# Mutating a nanobody against a DUF4258 protein

The methionine that begins the target chain also belongs to the binding site, heading a strand that continues toward a helical stretch. The target is a DUF4258 domain-containing protein from Chloroflexota, possibly a single domain of it, and the binder is a nanobody of 116 residues. All structures and binding outcomes described here are computational predictions, not measurements.

Target sequence: MSANLVITDHARQRMARRNVSKQQLSFILEHGEETHCAGARLVHLRRKDIPEPLRRVDKFARLEGVTVVLSSDSPTVMTVWRNRRHGLRRIRDKPRYSC

Starting binder: EVQLVESGGGQVETGGSLRLSCQASGSIRSFYRMAWFRQRPGKEREFVATIRIANGSTTYGSSVKGRFTISRDNAKSTVYLQMNSLKPEDTAVYYCYAYQDARVSWGQGTQVTVSS

Backbone model:
């Protein structure tokens, strides 16, 4: 059976604000590193997770540092975060769960 | 579209082992992430394990970590779930999911029953 990936209204708003398309979301889910913490599944895209040829393509390169949060009980996208590239603000945007 | 078929379910005694298989077919572009979920009687579905097909990276739910192992055979378009040290609490319908092109595909599920 098959369906579109379920994306909450909150996640859709966050994607729109950050200019993340459904195709780019799928790219993050395909290549990102997943961590499972109490109550959350996190898929985070690091630079090394982007295949080398695509690191020079703005559409994909700009996704570095984006985290997709999935529900622990279904394949539902709950929200999207973007880690800031600089110092202390990257810490503020990171998940607060101990993993 | 991608079709997924689970197999390998059955009945086993506490402490036993089973190996589940999930074979993918159809319009497969890539399976960069596949996952197992389960639904225990009277409970909502819960995450069991996931694997990134491209590099084999895995993540497990806390209730199964150390007992279950997810693996892949890309030549057969198949993902496995090796379940060891089974407990009655592992009794559930196990579902395979695949994430591709902003779509989710899943199979019919396979029943695992662990007797005391």
């Amino acid at each position: 059976m098959s369906a579109n990936l379920v994306i909450t209204d909150h996640a859709r708003q966050r994607m729109a604000r950050r200019n993340v398309s459904k195709q780019q979301l799928s790219f993050i889910l395909e290549h990102g590193e997943e961590t499972h913490c109490a109550g959350a599944r996190l898929v985070h895209l690091r630079r090394k997770d982007i295949p080398e040829p695509l690191r020079r393509v703005d559409k994909f390169a700009r996704l570095e540092g984006v985290t997709v949060v999935l529900s622990s009980d279904s394949p539902t996208v709950m929200t999207v975060w973007r880690n800031r590239r600089h110092g202390l603000r990257r810490i503020r945007d990171k998940p607060r769960y101990s993993c | 579209e991608v079709q997924l078929v689970e197999s390998g379910g059955g009945q086993v005694e506490t402490g036993g082992s089973l190996r589940l298989s999930c074979q993918a077919s159809g319009s497969i572009r890539s399976f960069y992430r596949m996952a197992w979920f389960r639904q225990r009687p009277g409970k909502e579905r819960e995450f069991v394990a996931t694997i990134r097909i491209a590099n084999g990276s895995t993540t497990y739910g806390s209730s199964v970590k150390g007992r279950f192992t997810i693996s892949r055979d890309n030549a057969k378009s198949t993902v496995y779930l090796q379940m060891n040290s089974l407990k009655p609490e592992d009794t559930a319908v196990y579902y395979c999911y695949a994430y591709q092109d902003a779509r989710v595909s899943w199979g019919q599920g396979t029943q695992v029953t662990v007797s005391s």

Numbering is sequential along each chain and follows no antibody scheme. Each round mutates the incumbent, the best design so far.

## Round 1: S to I at position 105

The binder's S105, in CDR3, hydrogen-bonds to target S2. Mutating it to I lowers predicted affinity, and the starting design remains the incumbent. No reliable pose emerges, though the loss of the bonding hydroxyl is a plausible cause.

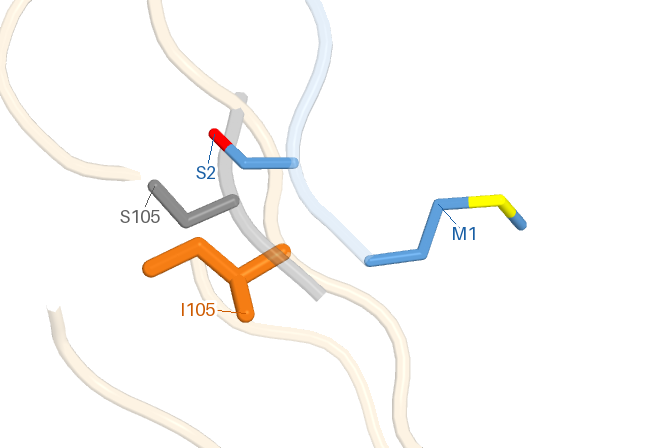
S to I at position 105 beside target M1 and S2, with the old side chain gray, the new one orange and target residues blue. Dashes in these pictures mark polar contacts in a single prediction; only those that persist from model to model count as bonds in the text.

## Round 2: R to G at position 103

R103, also in CDR3, rests against target A3 and hydrogen-bonds to N4. If it becomes G, predicted binding drops sharply, and the mutation is discarded. The variant cannot be placed with confidence. In this particular loop sequence, losing those contacts or adding flexibility may be costly.

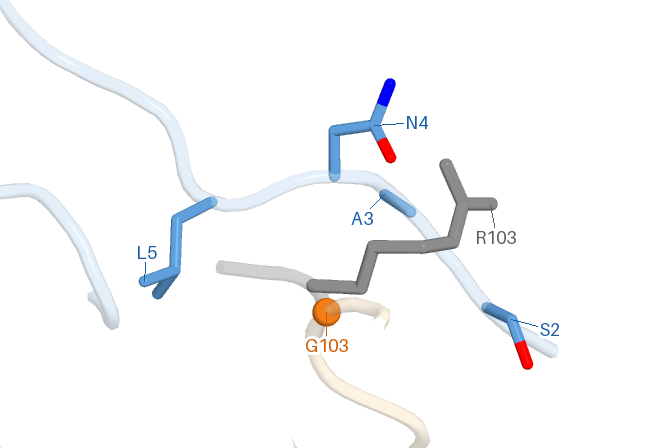
R to G at position 103, with target S2, A3, N4 and L5.

## Round 3: S to A at position 57

S57, in CDR2, hydrogen-bonds to target E33. With A in its place, the binder's modelled hold is about the same, and the incumbent stays. A57 makes no lasting target contact, so the bond appears to contribute little.

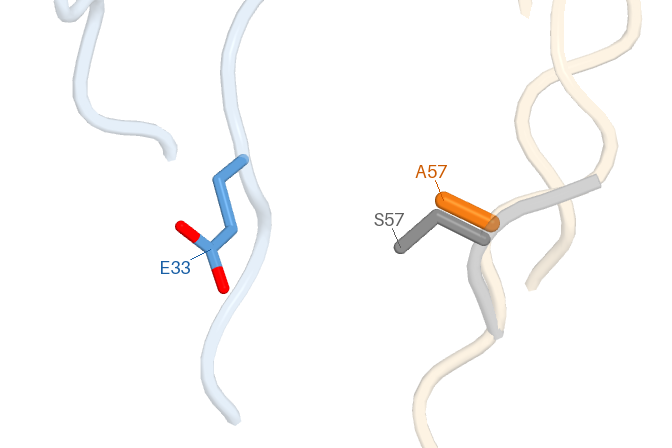
S to A at position 57, near target E33.

## Round 4: A to L at position 102

A102, in CDR3, touches target K22, and its backbone hydrogen-bonds to S26 and to the backbone of L5. Once it is mutated to L, the binder is predicted to grip more tightly, and this variant becomes the incumbent.

L102 keeps the backbone pairing with L5 and lies against K22, L25 and S26. The larger hydrophobic side chain probably covers helix surface that alanine cannot reach. Elsewhere, binder Y32 gains a hydrogen bond to S26 and contact with L29, while binder F37 leaves D73 and S74 and binder R52 loses its salt bridge to D49.

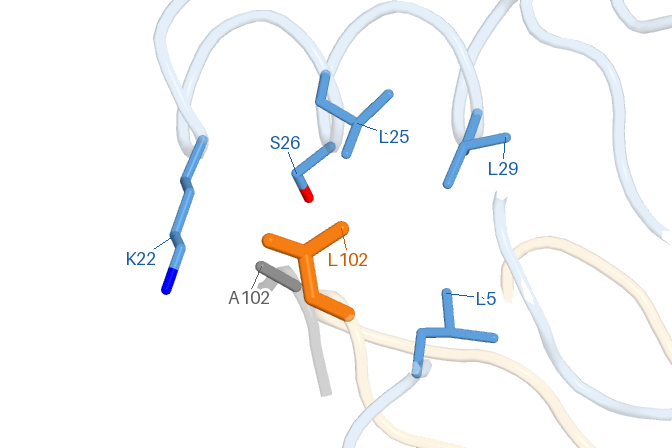
A to L at position 102, among target L5, K22, L25, S26 and L29.

## Round 5: S to I at position 105

S105 still hydrogen-bonds to target S2 when the mutation to I is made alongside L102. Predicted binding is down against the incumbent, which is retained. I105 only grazes M1 and S2. Some new contacts form nearby, but the hydrogen bonds from binder Y32 to S26 and from binder Y99 to R41 disappear. A small polar residue seems better suited to this spot.

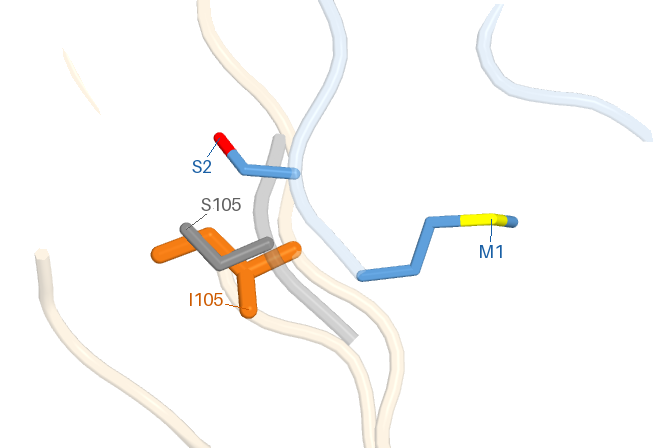
S to I at position 105, with target M1 and S2.

## Round 6: D to Y at position 101

In the incumbent, D101 of CDR3 only brushes target S26. After mutation to Y, the modelled interaction is essentially preserved, and the incumbent stands. Y101 settles against S26 while binder L102 loses contact with L25, so gain and loss may cancel.

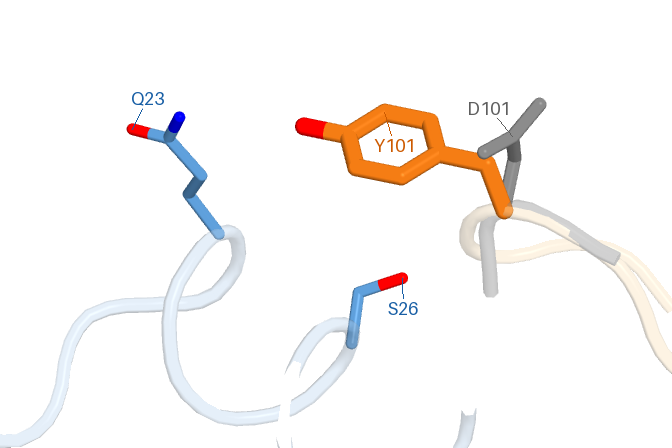
D to Y at position 101, near target Q23 and S26.

## Round 7: D to G at position 101 and R to G at position 103

D101 has only its light contact with target S26, while R103 touches A3 and hydrogen-bonds to N4. Through mutation of both to G, predicted affinity rises, and both glycines pass into the new incumbent.

Each glycine merely skims the same target residues. Binder Y32 loses its bond to S26 and binder Y99 its contact with L5, so the contacts do not explain the gain. Glycines flanking L102 may let the loop settle more easily, but this round cannot credit either alone. Evidently the penalty for G103 in round 2 depends on its neighbours.

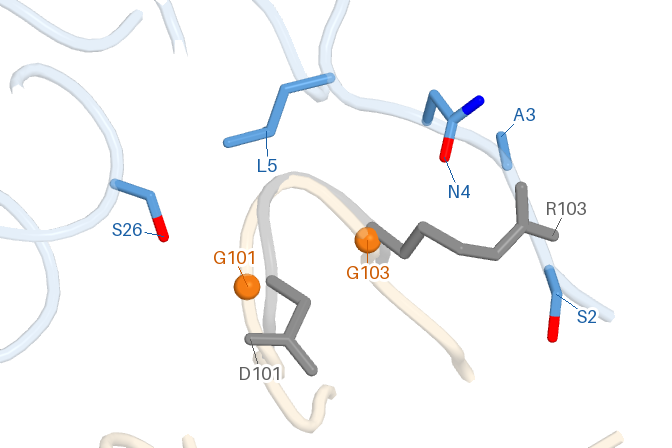
D to G at position 101 and R to G at position 103, with target S2, A3, N4, L5 and S26.

## Round 8: S to H at position 57 and G to R at position 103

S57 now has no stable target contact, and G103 lies lightly against target A3 and N4. If they become H and R respectively, predicted binding stays about flat, and neither mutation is kept. H57 finds no steady partner, while R103 recovers its contacts with A3 and N4, hydrogen bond included. These appear dispensable in this loop, which points tentatively to G101 as the useful part of round 7.

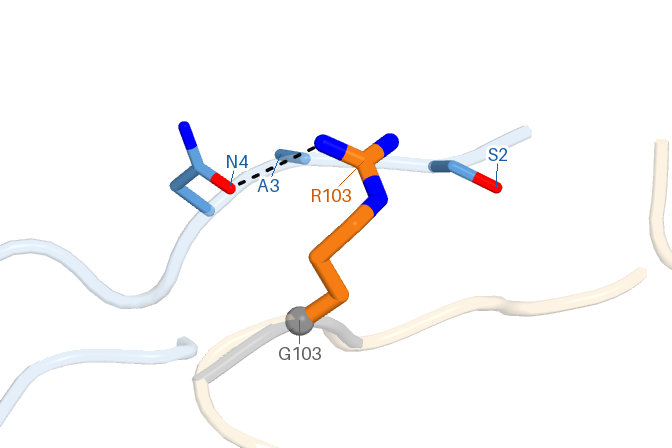
G to R at position 103, with target S2, A3 and N4.

## Round 9: G to L at position 101

G101 makes only glancing contact with target S26. With L there, the binder's modelled hold loosens greatly, and the glycine is retained. No dependable pose is found. Leucine may crowd the helix or restrict the loop, although size alone is an incomplete explanation, since Y matches D in round 6.

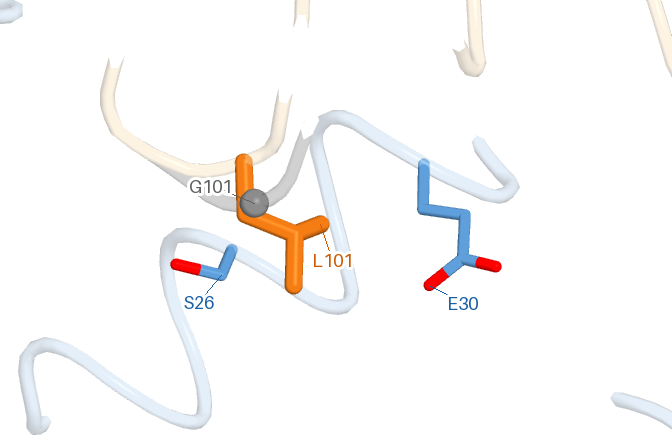
G to L at position 101, near target S26 and E30.

## Round 10: Y to Q at position 32 and R to Y at position 33

In CDR1, Y32 lies against target L29 and E30. R33 hydrogen-bonds to the backbone of L29 and G32 and forms a salt bridge with E34. Once they become Q and Y respectively, the predicted grip is far looser, and the pair is dropped. The pose is uncertain. Removing both an aromatic contact and a charged anchor could explain the loss, but their shares cannot be separated.

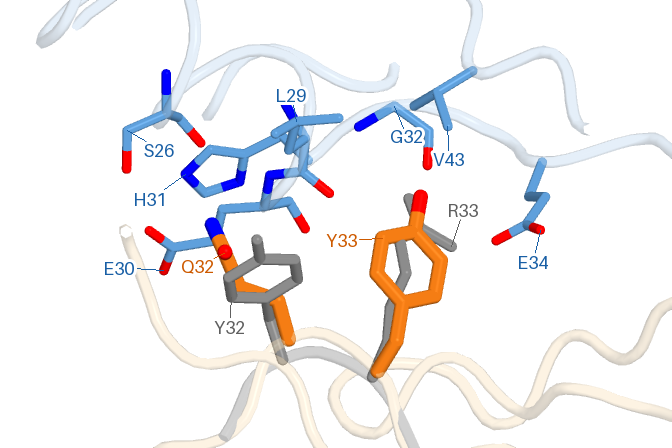
Y to Q at position 32 and R to Y at position 33, laid onto the earlier design's pose near target L29, E30, G32 and E34.

## Round 11: Y to M at position 32 and Y to W at position 99

Y32 covers target L29 and E30, and Y99, in CDR3, hydrogen-bonds to target R41. With M at 32 and W at 99, computed binding is far below that of the incumbent, which stays. M32 reaches E30 but not L29. W99 touches L5 and R41 without the hydrogen bond, and binder F47 stops packing against S72. Either lost tyrosine could be responsible.

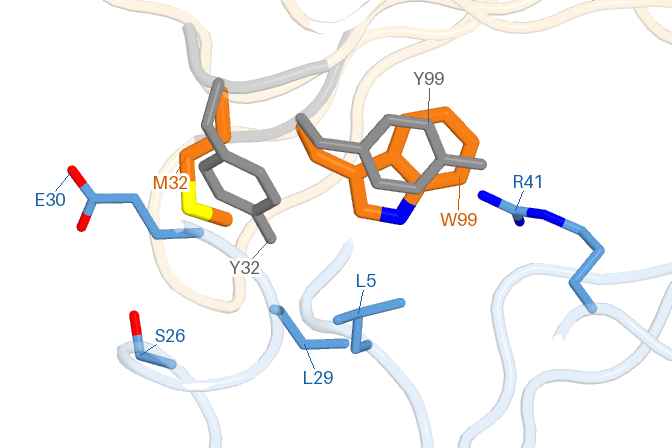
Y to M at position 32 and Y to W at position 99, with target L5, L29, E30 and R41.

## Round 12: Y to K at position 97

Y97, at the base of CDR3, touches target P75 in the starting design but has no consistent contact in the incumbent. Once it is mutated to K, the predicted interaction is severely undermined, and the mutation is rejected. There is no trustworthy pose, and target contacts offer no explanation. The ring may support the binder's own structure.

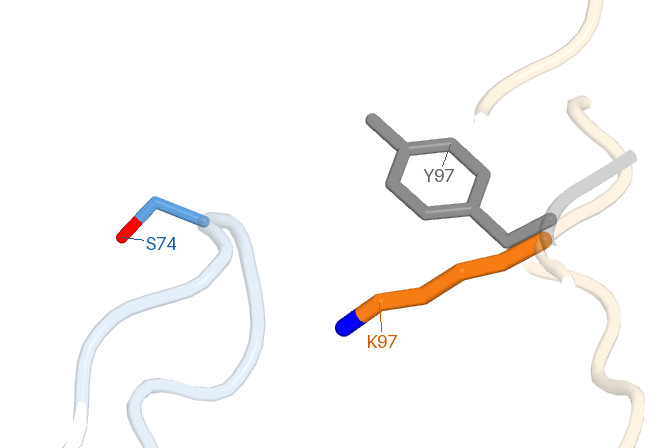
Y to K at position 97, near target S74.

## Round 13: S to H at position 57

S57 has no persistent partner on the target. With only this residue mutated to H, predicted affinity holds steady, and the incumbent is unchanged. H57 reaches target E33 to no evident benefit. As in round 3, the position looks permissive.

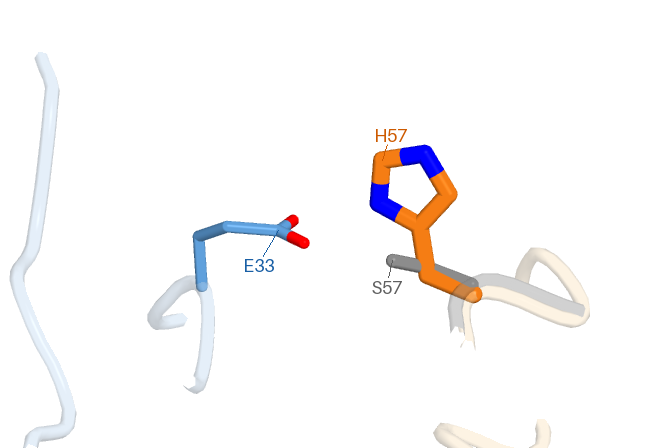
S to H at position 57, beside target E33.

## Round 14: Y to R at position 32

Y32 sits against L29 and E30 on the target helix. If it alone becomes R, predicted binding falls steeply, so the tyrosine stays. No convincing pose results, despite the possibility of pairing with acidic E30. This surface probably suits an aromatic ring better than a flexible, charged chain.

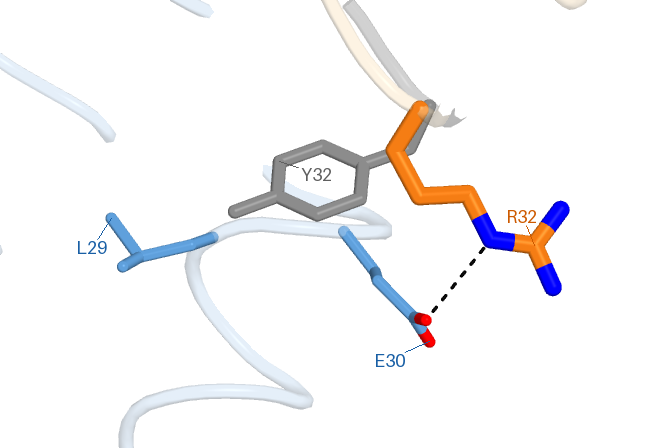
Y to R at position 32, with target L29 and E30.

## Round 15: R to F at position 52 and Y to K at position 99

R52, in CDR2, leans on target H31 and hydrogen-bonds to its backbone, while Y99 bonds to target R41. With F at 52 and K at 99, the modelled hold is much weaker, and neither is carried forward. The binder has no well-defined placement. Phenylalanine's side chain cannot donate a hydrogen bond, and lysine would bring positive charge near R41, so either may be at fault.

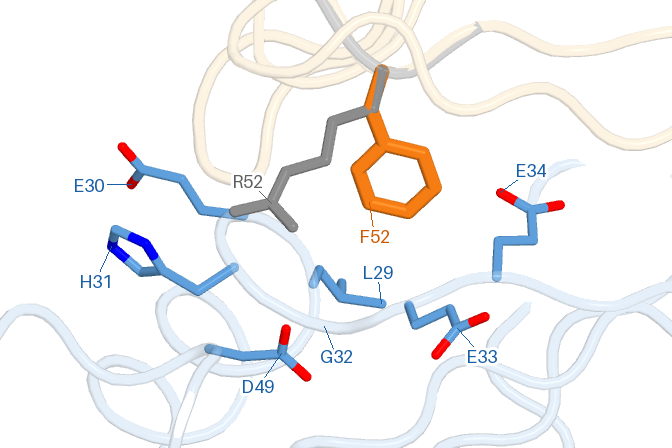
R to F at position 52, laid onto the earlier design's pose near target E30, H31, G32 and D49.

## Round 16: R to H at position 52

R52 retains its contact and backbone hydrogen bond at target H31. Once it is mutated to H, the binder is expected to grip more tightly, and the variant becomes the incumbent. H52 hydrogen-bonds to the backbone of E30 instead. A shorter, less flexible donor may fit the end of this helix better, particularly as arginine's salt bridge to D49 is already gone.

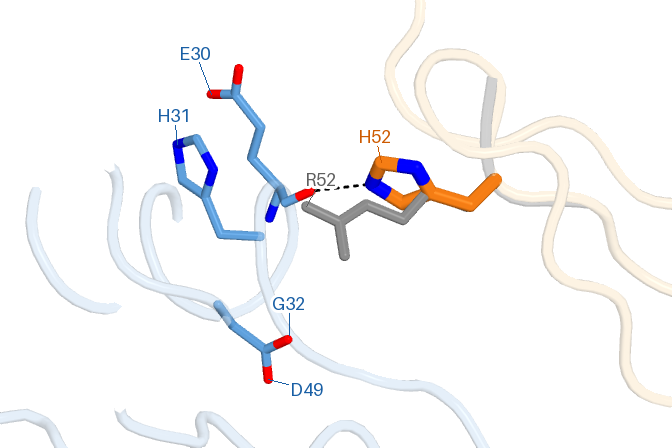
R to H at position 52, with target E30, H31, G32 and D49.

## Round 17: G to Y at position 101

G101 scarcely meets target S26. With Y at this position, predicted binding is down against the incumbent, and the glycine remains. Y101 presses against S26, as in round 6, yet the added contact brings no gain. Together with round 9, this suggests that glycine's compactness or backbone freedom matters more.

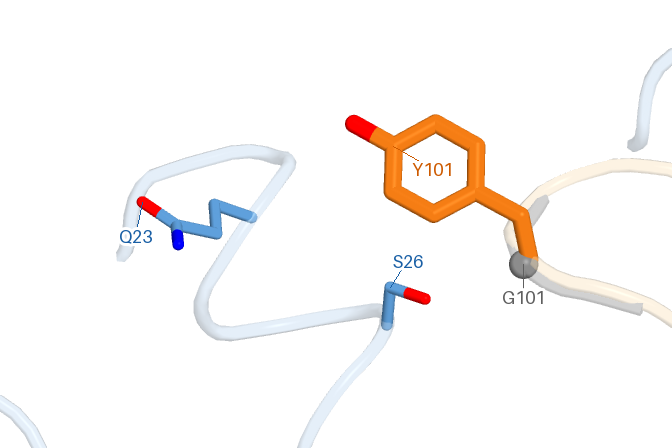
G to Y at position 101, near target Q23 and S26.

## The resulting design

The best design is the incumbent from round 16, carrying R to H at position 52, D to G at position 101, A to L at position 102 and R to G at position 103. It is predicted to bind far better than the starting design, with a confidently modelled interface.

Final binder: EVQLVESGGGQVETGGSLRLSCQASGSIRSFYRMAWFRQRPGKEREFVATIHIANGSTTYGSSVKGRFTISRDNAKSTVYLQMNSLKPEDTAVYYCYAYQGLGVSWGQGTQVTVSS

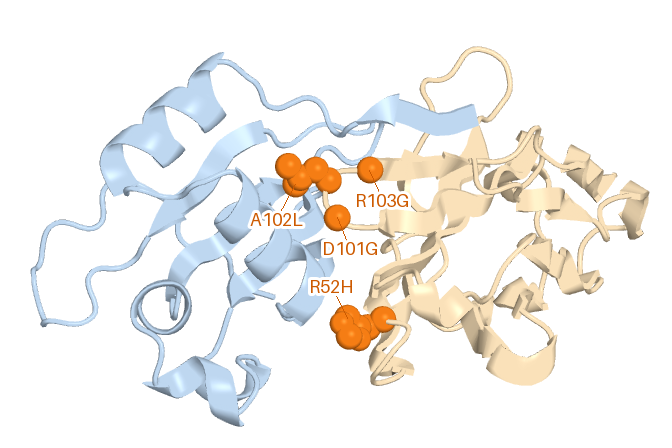
The whole final complex, with the target pale blue, the binder pale orange and side chains that differ from the start as orange spheres.

## What this target wants

The predictions favor a CDR3 laid along the target's first strand, with the backbones of binder L102, V104 and W106 pairing with target L5, A3 and M1. They favor hydrophobic leucine at 102 against target K22, L25 and S26, glycine at 101, and a small hydrogen-bonding residue at 105 facing S2. Position 103 accepts G or R once G101 and L102 are present, and position 57 tolerates S, A or H.

At the end of the target helix, the preference is for aromatic Y32 over L29 and E30, and a compact donor, H52, at the E30 backbone. Binder R33, bridging to E34, and Y99, bonded to R41, are sensible to keep, although each is mutated only as part of a pair. Binder F47, T50 and T59 also contact the target but remain untested.

The predictions argue against I at 105, L or Y in place of G101, R at 32 and K at 97.